# Reviewing a nanobody interface on a Pyxidicoccus HPP family protein

An aspartate on a helix, next to a cysteine, puts a negative charge at one edge of this site on an HPP family protein from Pyxidicoccus. Beside it lies a nonpolar patch of leucine, methionine and proline, bordered by a loop with exposed backbone.

Target sequence: MQPIPQTRSIPGATPFDERPTERPAPNPCTVDEVMTRNVVTVPFDMPLQAVAELLLDCGISGAPVVDDAGRVLGLVSKTDLVRWQMDDGEDLDPRDVESGQSVEDATTAADVMTKGIVIVQAGTSLSEAAGVMARAGVHRVPVVDAAGMVVGLVTSMDFVRWVAGLP

The binder is a nanobody (VHH), starting from this sequence: QVQLVQSGGGLVQAGGSLRLSCAASVRILGIRSIGWYRQAPGKQRELVADINYLGIIDYADSGKGRFTISRDNAKNTVYLQMNRLKPEDTAVYYCHAELLTVPGKDAWGQGTQVTVSS

The two are predicted to dock like this:
């Protein structure tokens, strides 16, 4: 009979694995190294036709939506615009937007934006930011400072470029 | 980076009219507001008129009723129609845009001289 108890449970891991540690000062492997810094933002009350024109003219697929204070409220994308068009079926009339007569009645960025978006703090490591984006299933993430103000935007393509050694 | 290219201006007699144009680079356009400032010799640069992304226009009192700002979105161009010009309207007129970027940025045109002779 071999009644040797199998106590193969790992001796207690150090308590340090259970607590967040203070991160060292940022080094070259943070979101700050790859993010877009001159981020185009969309005011929450921008009429939807103007949002579409902005995205096309700037050559971008999406942008953070901000309140009057500059805090992030969400993201608006070309996909959000397409979804809104398919759901409502209404054509935008540029004359109504240009006249200003119907600005109060116009659909705005806040009406169509994706809310509850994922953000990251400046100084976040590339691996942590990539993990956040992957778990959330998102292709772009605003980078914010301690005050919650946008300081950058990181996209999946930024990671692709970084891995490739491209600027 | 947005470039603002101005045209128009010059010498005109009092009571005359001029139209200023300001074309924004079509390559990068994220404009919160666009319009004109002016600066007479020895004076501070002052607002003349601007228009924001909502289409709301702000006119300075000095040109109200005589100046009209308008925008052609297809050309990314803004115009200042100045009528019934007075000698005190003599100044360098600068196109100015406030951008939608973070950090916030301004763009300025090169300036155009408007001279109104009595």
């Amino acid at each position: 009979m071999q009644p040797i108890p199998q106590t193969r449970s790992i001796p207690g891991a150090t308590p340090f694995d259970e607590r967040p540690t203070e991160r060292p000062a940022p080094n070259p492997c943070t979101v700050d190294e790859v993010m877009t810094r001159n981020v185009v933002t969309v005011p929450f009350d921008m009429p939807l036709q103007a949002v579409a024109e902005l995205l096309l003219d700037c050559g971008i697929s999406g942008a953070p939506v901000v309140d009057d204070a500059g805090r992030v409220l969400g993201l608006v994308s070309k996909t959000d615009l397409v979804r809104w068009q398919m759901d409502d079926g209404e054509d935008l009339d540029p004359r109504d937007v240009e006249s200003g007569q119907s600005v109060e009645d116009a659909t705005t960025a806040a009406d169509v934006m994706t809310k509850g978006i994922v953000i990251v703090q400046a100084g976040t490591s590339l691996s942590e930011a990539a993990g956040v984006m992957a778990r959330a299933g998102v292709h772009r993430v605003p980078v914010v400072d301690a005050a919650g103000m946008v300081v950058g935007l990181v996209t999946s393509m930024d990671f692709v470029r970084w891995v490739a050694g491209l600027p | 980076q947005v470039q603002l290219v101005q045209s128009g201006g010059g010498l005109v007699q009092a009571g005359g009219s001029l139209r200023l144009s300001c074309a924004a680079s079509v390559r990068i356009l994220g404009i919160r507001s666009i319009g004109w400032y002016r600066q007479a010799p020895g004076k501070q640069r002052e607002l003349v008129a601007d228009i924001n992304y909502l289409g709301i226009i702000d006119y300075a009192d000095s040109g109200k009723g005589r100046f009209t700002i308008s925008r052609d979105n297809a050309k990314n161009t803004v115009y200042l129609q100045m009528n019934r010009l007075k000698p005190e309207d003599t100044a360098v007129y600068y196109c100015h845009a406030e951008l939608l970027t973070v950090p916030g940025k301004d763009a300025w045109g090169q300036g155009t001289q408007v001279t109104v002779s009595s």

Residues are numbered sequentially along each chain, not by an antibody scheme. All structures and binding effects here are computed estimates, and confirming them would take experiments.

In the starting design, L29 of CDR1 rests against the helix aspartate, target D57. In CDR2, Y53 lies over target P43, D45 and M46 and hydrogen bonds to D45, while binder L54 touches target D45 and P47. CDR3 follows the target loop: L100 and V102 pair their backbones with target T41 and V39, and K105 hydrogen bonds to target N38. Framework residue N73 adds a hydrogen bond to target E98. Each mutant is made from the baseline, the best design so far, and compared with it.

## CDR3, CDR2 and the nonpolar patch

The mutant L100→F/T101→V, in CDR3, comes out ahead of the starting design in the prediction. Leucine at binder position 100 touches target P43 and L54. Phenylalanine keeps both and reaches M46 as well, retaining the backbone pairing with target T41 although another hydrogen bond to that residue drops out. At binder position 101, threonine only grazes the target loop, whereas valine settles against its N38.

Elsewhere, binder R27 gains contacts with target E53 and D57, binder L29 meets target A50, and binder K105 loses its bond to target N38. The larger ring plausibly covers the nonpolar patch better, but the credit cannot be divided between the edits. Both enter the baseline.

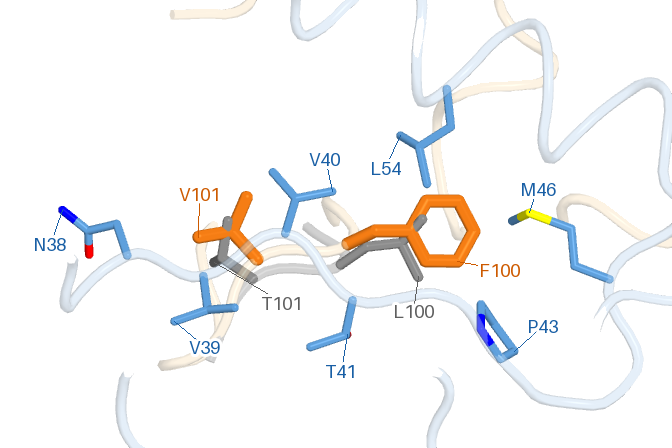
Close-up of L100→F/T101→V, with old side chains in gray, new ones in orange and target residues, including N38, T41, P43, M46 and L54, in blue. Each close-up shows one of several predicted models, with close polar atoms joined by dashes; the text follows the consensus of the predictions, so the two can differ.

Y53→T/L54→Y/V101→T changes two CDR2 residues and restores the CDR3 threonine, and it underperforms badly in silico. In the baseline, binder Y53 covers target P43, D45 and M46, binder L54 leans on target D45, and binder V101 meets target N38. The mutant cannot be placed reliably on the target, so its contacts are unknown. Threonine is probably too short to do the work of Y53, though either other edit could contribute. The baseline stands.

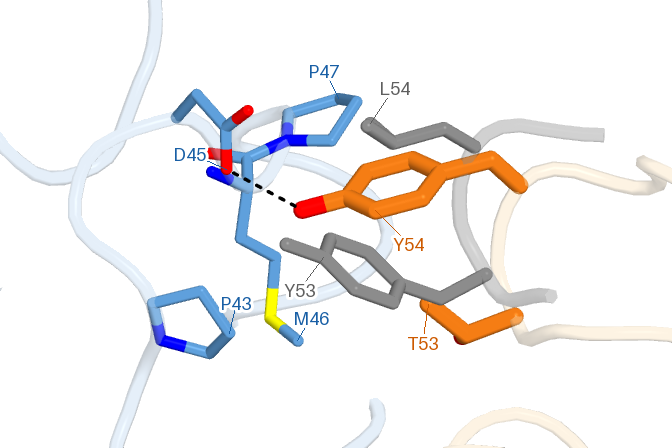
The L54→Y and Y53→T edits beside target P43, D45, M46 and P47.

F100→G, alone, is computed to be strongly unfavorable. It removes the binder ring that spans target P43, M46 and L54, and no dependable bound arrangement emerges. Glycine could in principle still pair with the backbone of target T41, so the likely costs are lost nonpolar burial and a more flexible CDR3. Phenylalanine stays.

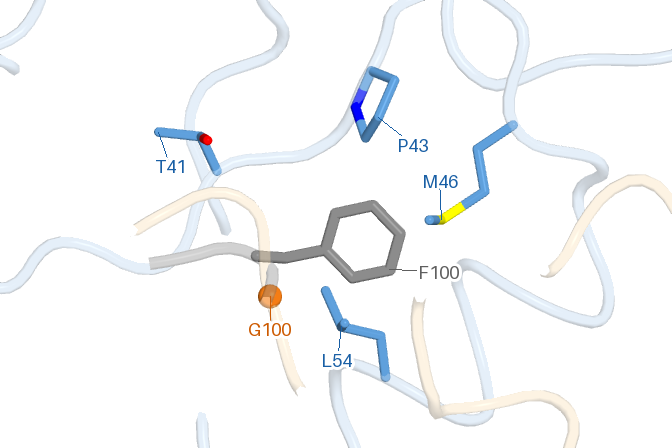
The F100→G edit with target T41, P43, M46 and L54.

## CDR1 and the target helix

With V26→A/R27→Y in CDR1 and V102→P in CDR3, the nanobody is a far poorer predicted binder. In the baseline, V26 only brushes target D57, but R27 lies against target E53 and D57, holding the latter through a salt bridge and a backbone hydrogen bond. Binder V102 pairs with the backbone of target V39.

The mutant's placement is too uncertain to read, but chemistry suggests two problems. Tyrosine lacks the charge for a salt bridge, and proline lacks the amide hydrogen that backbone pairing may need. Neither is tested separately here, and none of the edits is kept.

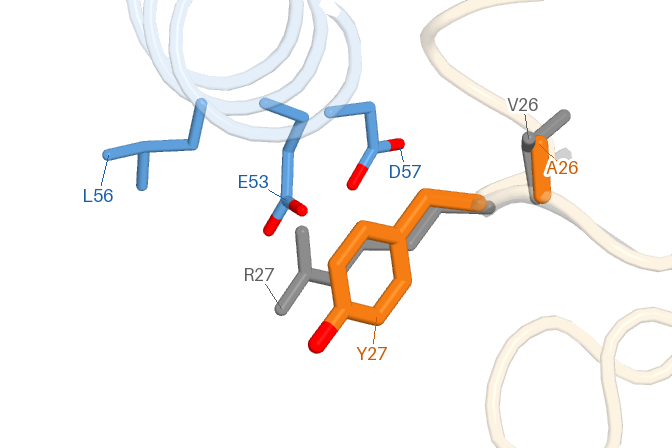
The R27→Y and V26→A edits, laid onto the earlier design's pose, near target E53, L56 and D57.

The single edit R27→I is expected to hurt greatly. A branched hydrocarbon replaces the long, positive side chain that reaches target E53 and D57, and the prediction settles on no trustworthy complex. This baseline may depend on R27 to complement the acidic helix, or isoleucine may itself fit the loop poorly. The edit is dropped.

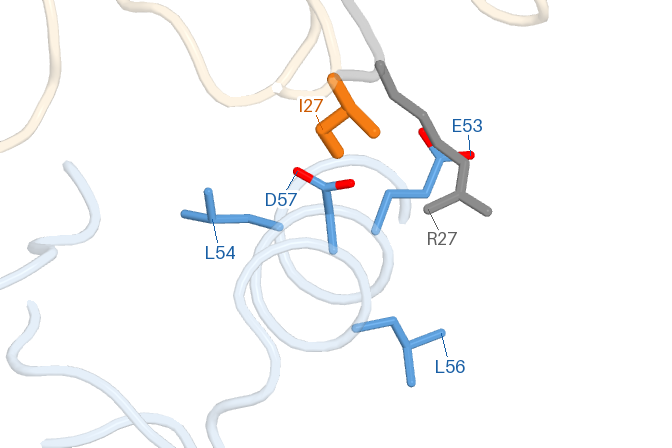
The R27→I edit facing target E53, L54, L56 and D57.

G30→R, further along CDR1, outperforms the baseline in silico. The glycine has only a glancing contact with target L54. Arginine extends along target D57 and C58, forms a salt bridge with D57 and hydrogen bonds to its backbone.

Other contacts shift too. Binder L29 gains target L54 and D57, and binder F100 recovers a hydrogen bond to target T41. Binder R27 gives up its close contact with target E53 and D57 and its backbone hydrogen bond, keeping only the salt bridge. Position 30 appears well placed to bring both charge and hydrogen-bond donors to the helix, and R30 is carried forward.

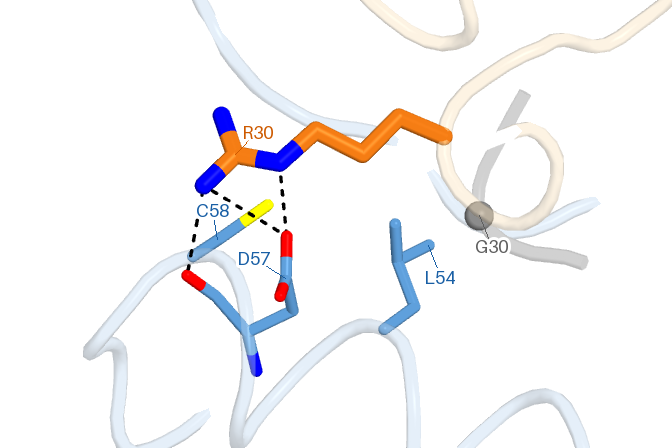
The G30→R edit alongside target L54, D57 and C58.

On this new baseline, R27→K leaves the prediction about level. Lysine preserves the salt bridge to target D57, as might be expected of another long, positive side chain. The baseline keeps R27.

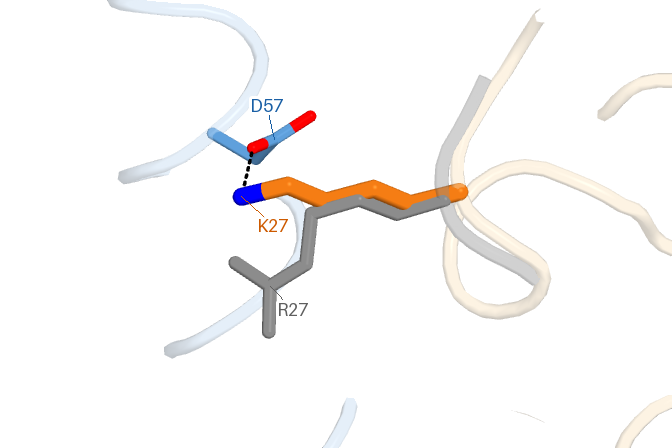
The R27→K edit next to target D57.

R27→A is also computed to be roughly neutral. Alanine makes no lasting contact with the target, so the salt bridge from position 27 proves dispensable here. A reasonable inference is that binder R30 now satisfies target D57, which would explain the contrast with R27→I, made before R30 is present. The replacement residues differ too, however, so a specific penalty for isoleucine remains possible. The baseline is unchanged.

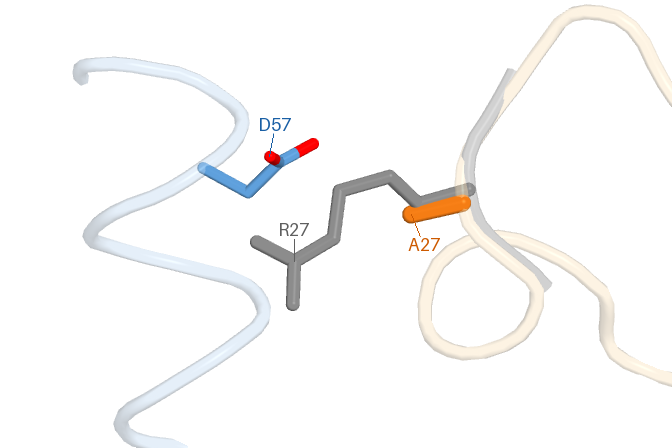
The R27→A edit with target D57.

## The margins of CDR1 and CDR3

The CDR1 mutant I28→L is a better predicted binder than the baseline. Neither residue holds a steady contact with the target, so the contacts do not explain the gain. Moving the side-chain branch away from the backbone might help the loop present L29 and R30, but that is conjecture. L28 joins the baseline.

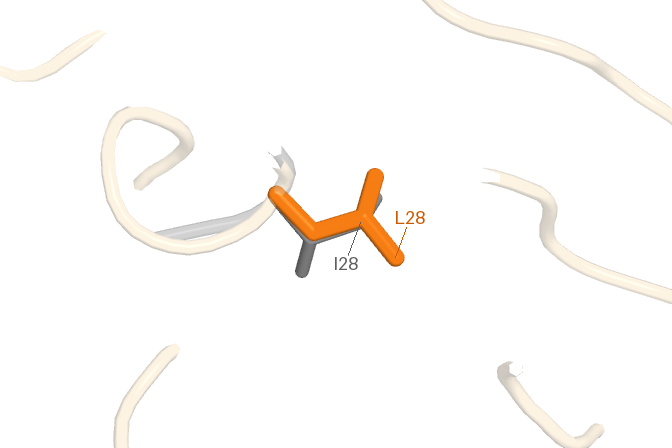
The I28→L edit, with no target residue close enough to be drawn.

In CDR3, E98→V/G104→P/K105→Q is computed to be favorable. Binder positions 98 and 104 have no consistent target contact before or after. At position 105, a lysine that just skims target N38 becomes a glutamine that hydrogen bonds to it, a natural match between amide side chains. Proline may also stiffen the loop, and valine may suit the strand leading into it, so the visible bond need not be the cause. All three edits are carried forward.

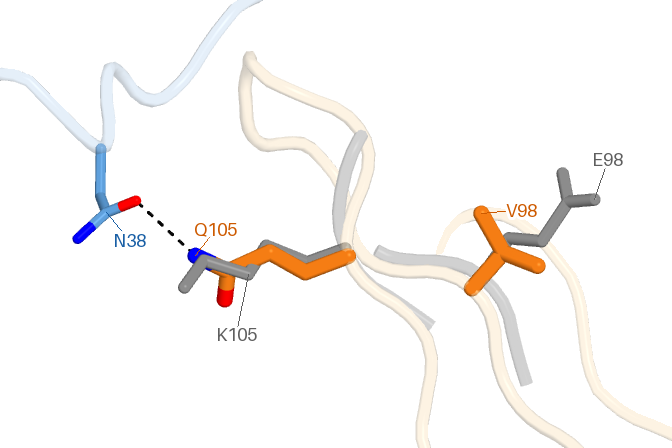
The K105→Q and E98→V edits, shown with target N38.

## The target loop and the helix face

F100→M/V101→P/P103→A, in the middle of CDR3, comes out far behind in the prediction. In the baseline, F100 covers the nonpolar patch, V101 now sits against target V39 and V40, and P103 lightly touches target R37 and N38. No credible docked structure is available for the mutant. A proline between the binder residues that pair with target T41 and V39 could distort that stretch, while losing the aromatic ring or the rigidity of P103 could also matter. The set is discarded.

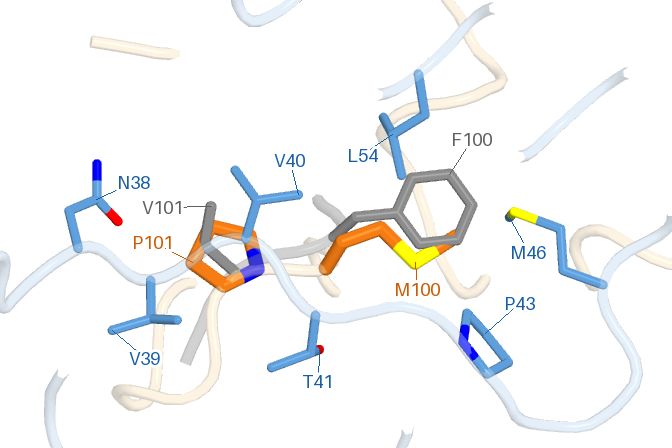
The F100→M and V101→P edits against target N38 through T41, P43, M46 and L54.

Back in CDR1, L29→W underperforms by a wide margin in silico. The binder's leucine fits against target E53, L54 and D57 on the helix face, whereas the tryptophan mutant finds no well-defined position. The indole is probably too bulky for this space and may displace the neighboring R30, though no clash can be confirmed. L29 remains.

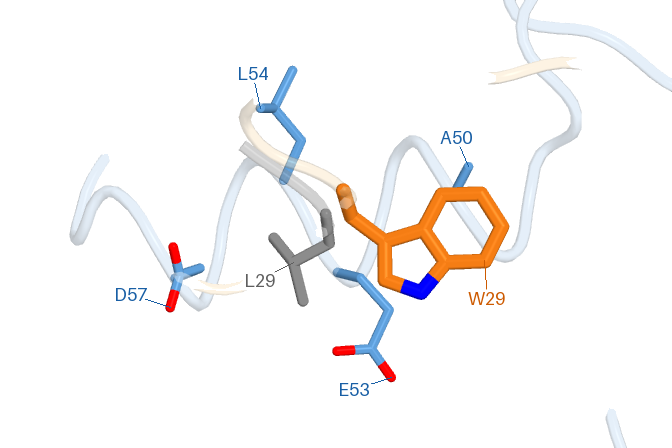
The L29→W edit beside target A50, E53, L54 and D57.

## Around the aspartates, target D45 and D57

Shortening the binder's CDR2 leucine with L54→V is expected to hurt. Valine still touches target P47, but the adjacent binder Y53 no longer rests against target D45. The cost therefore seems indirect: a shorter side chain, branched close to the backbone, may shift how the tyrosine sits. The baseline keeps leucine.

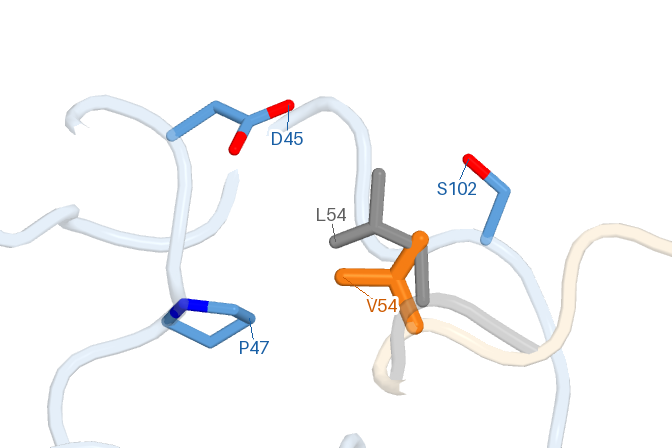
The binder's L54→V edit near target D45, P47 and S102.

R30→Q in CDR1 gives a much poorer predicted binder. Glutamine still lies along target D57 and C58 and even hydrogen bonds to D57, but the salt bridge and the bond to the D57 backbone are gone. Since the surface contact survives, the loss points to arginine's charge and its reach to the backbone. Binder R27 is still present and evidently does not compensate. R30 is retained.

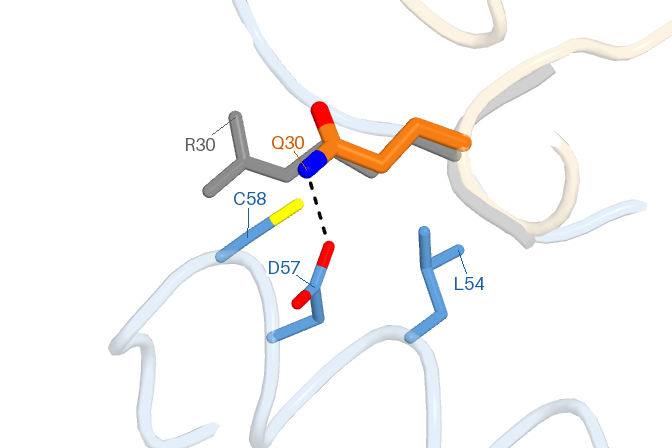
The R30→Q edit with target L54, D57 and C58.

In CDR2, Y53→K is computed to be highly unfavorable. Tyrosine lays its ring across target P43, D45 and M46 while hydrogen bonding to D45, and with lysine the binding geometry is left unresolved. A positive charge might look attractive near an aspartate, but a flexible chain probably cannot replace a flat ring over proline and methionine. The edit is not adopted.

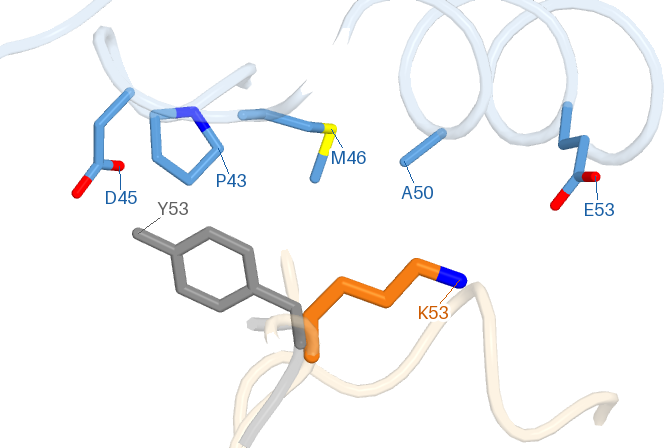
The Y53→K edit among target P43, D45, M46, A50 and E53.

The mutant R27→S/Y53→F, spanning CDR1 and CDR2, falls far behind in the prediction. Phenylalanine keeps target P43 and M46 but loses both the hydrogen bond and the close contact with target D45. Serine gives up the salt bridge and scarcely reaches target D57, and binder L29 loses its hold on target L54 and D57. Because alanine is tolerated at position 27 once R30 is present, the missing tyrosine hydroxyl is the stronger suspect. Serine could still be unsettling CDR1, and this mutant does not separate the two. Neither edit is kept.

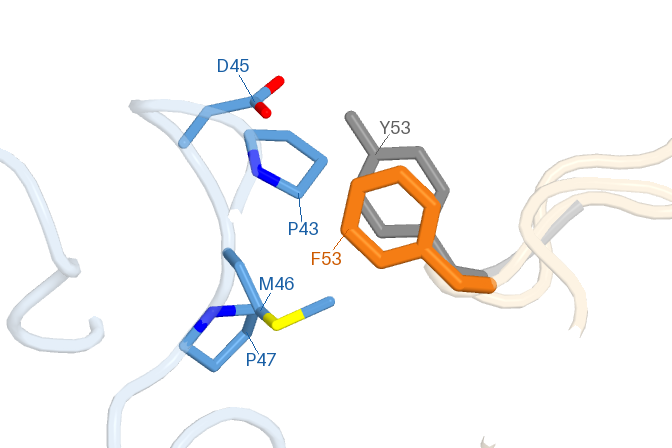
The Y53→F edit beside target P43, D45, M46 and P47.

## The interface as a whole

The best design overall carries I28→L/G30→R/E98→V/L100→F/T101→V/G104→P/K105→Q. It comes out far ahead of the starting design in the prediction, with moderate confidence in the modelled interface.

Its sequence: QVQLVQSGGGLVQAGGSLRLSCAASVRLLRIRSIGWYRQAPGKQRELVADINYLGIIDYADSGKGRFTISRDNAKNTVYLQMNRLKPEDTAVYYCHAVLFVVPPQDAWGQGTQVTVSS

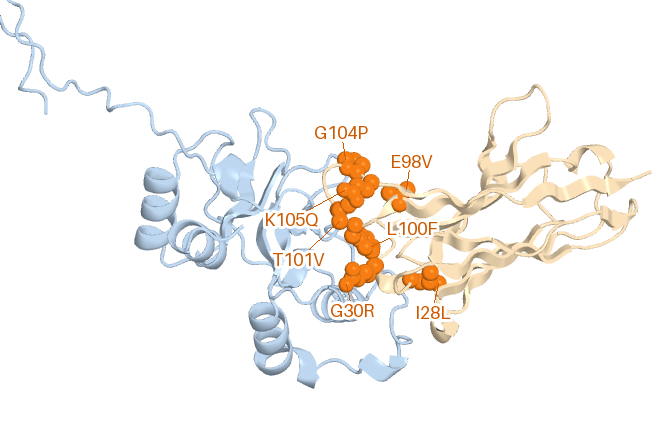
The whole final complex, with the target in pale blue, the binder in pale orange and side chains that differ from the start as orange spheres.

At the target helix, the predictions favor arginine at binder position 30, engaging both the charge and the backbone of target D57, with leucine at binder position 29 against the helix face. Once R30 is present, position 27 accepts lysine or alanine.

Over target P43 and M46, they favor aromatic rings from CDR2 and CDR3. Binder Y53 also hydrogen bonds to target D45 and does better with leucine than valine beside it, while binder F100 extends to target L54. Along the target loop, the favored CDR3 pairs the backbones of positions 100 and 102 with target T41 and V39, with valines at 101 and 102. Binder L28 is preferred for reasons the contacts do not reveal, and V98, P104 and Q105 are supported only as a group.

The predictions argue against a neutral residue in place of binder R30, tryptophan's bulk at 29, and removing the ring at 53 or 100. Losing the Y53 hydroxyl or placing proline at 101 or 102 also looks risky, although those warnings come only from combined edits.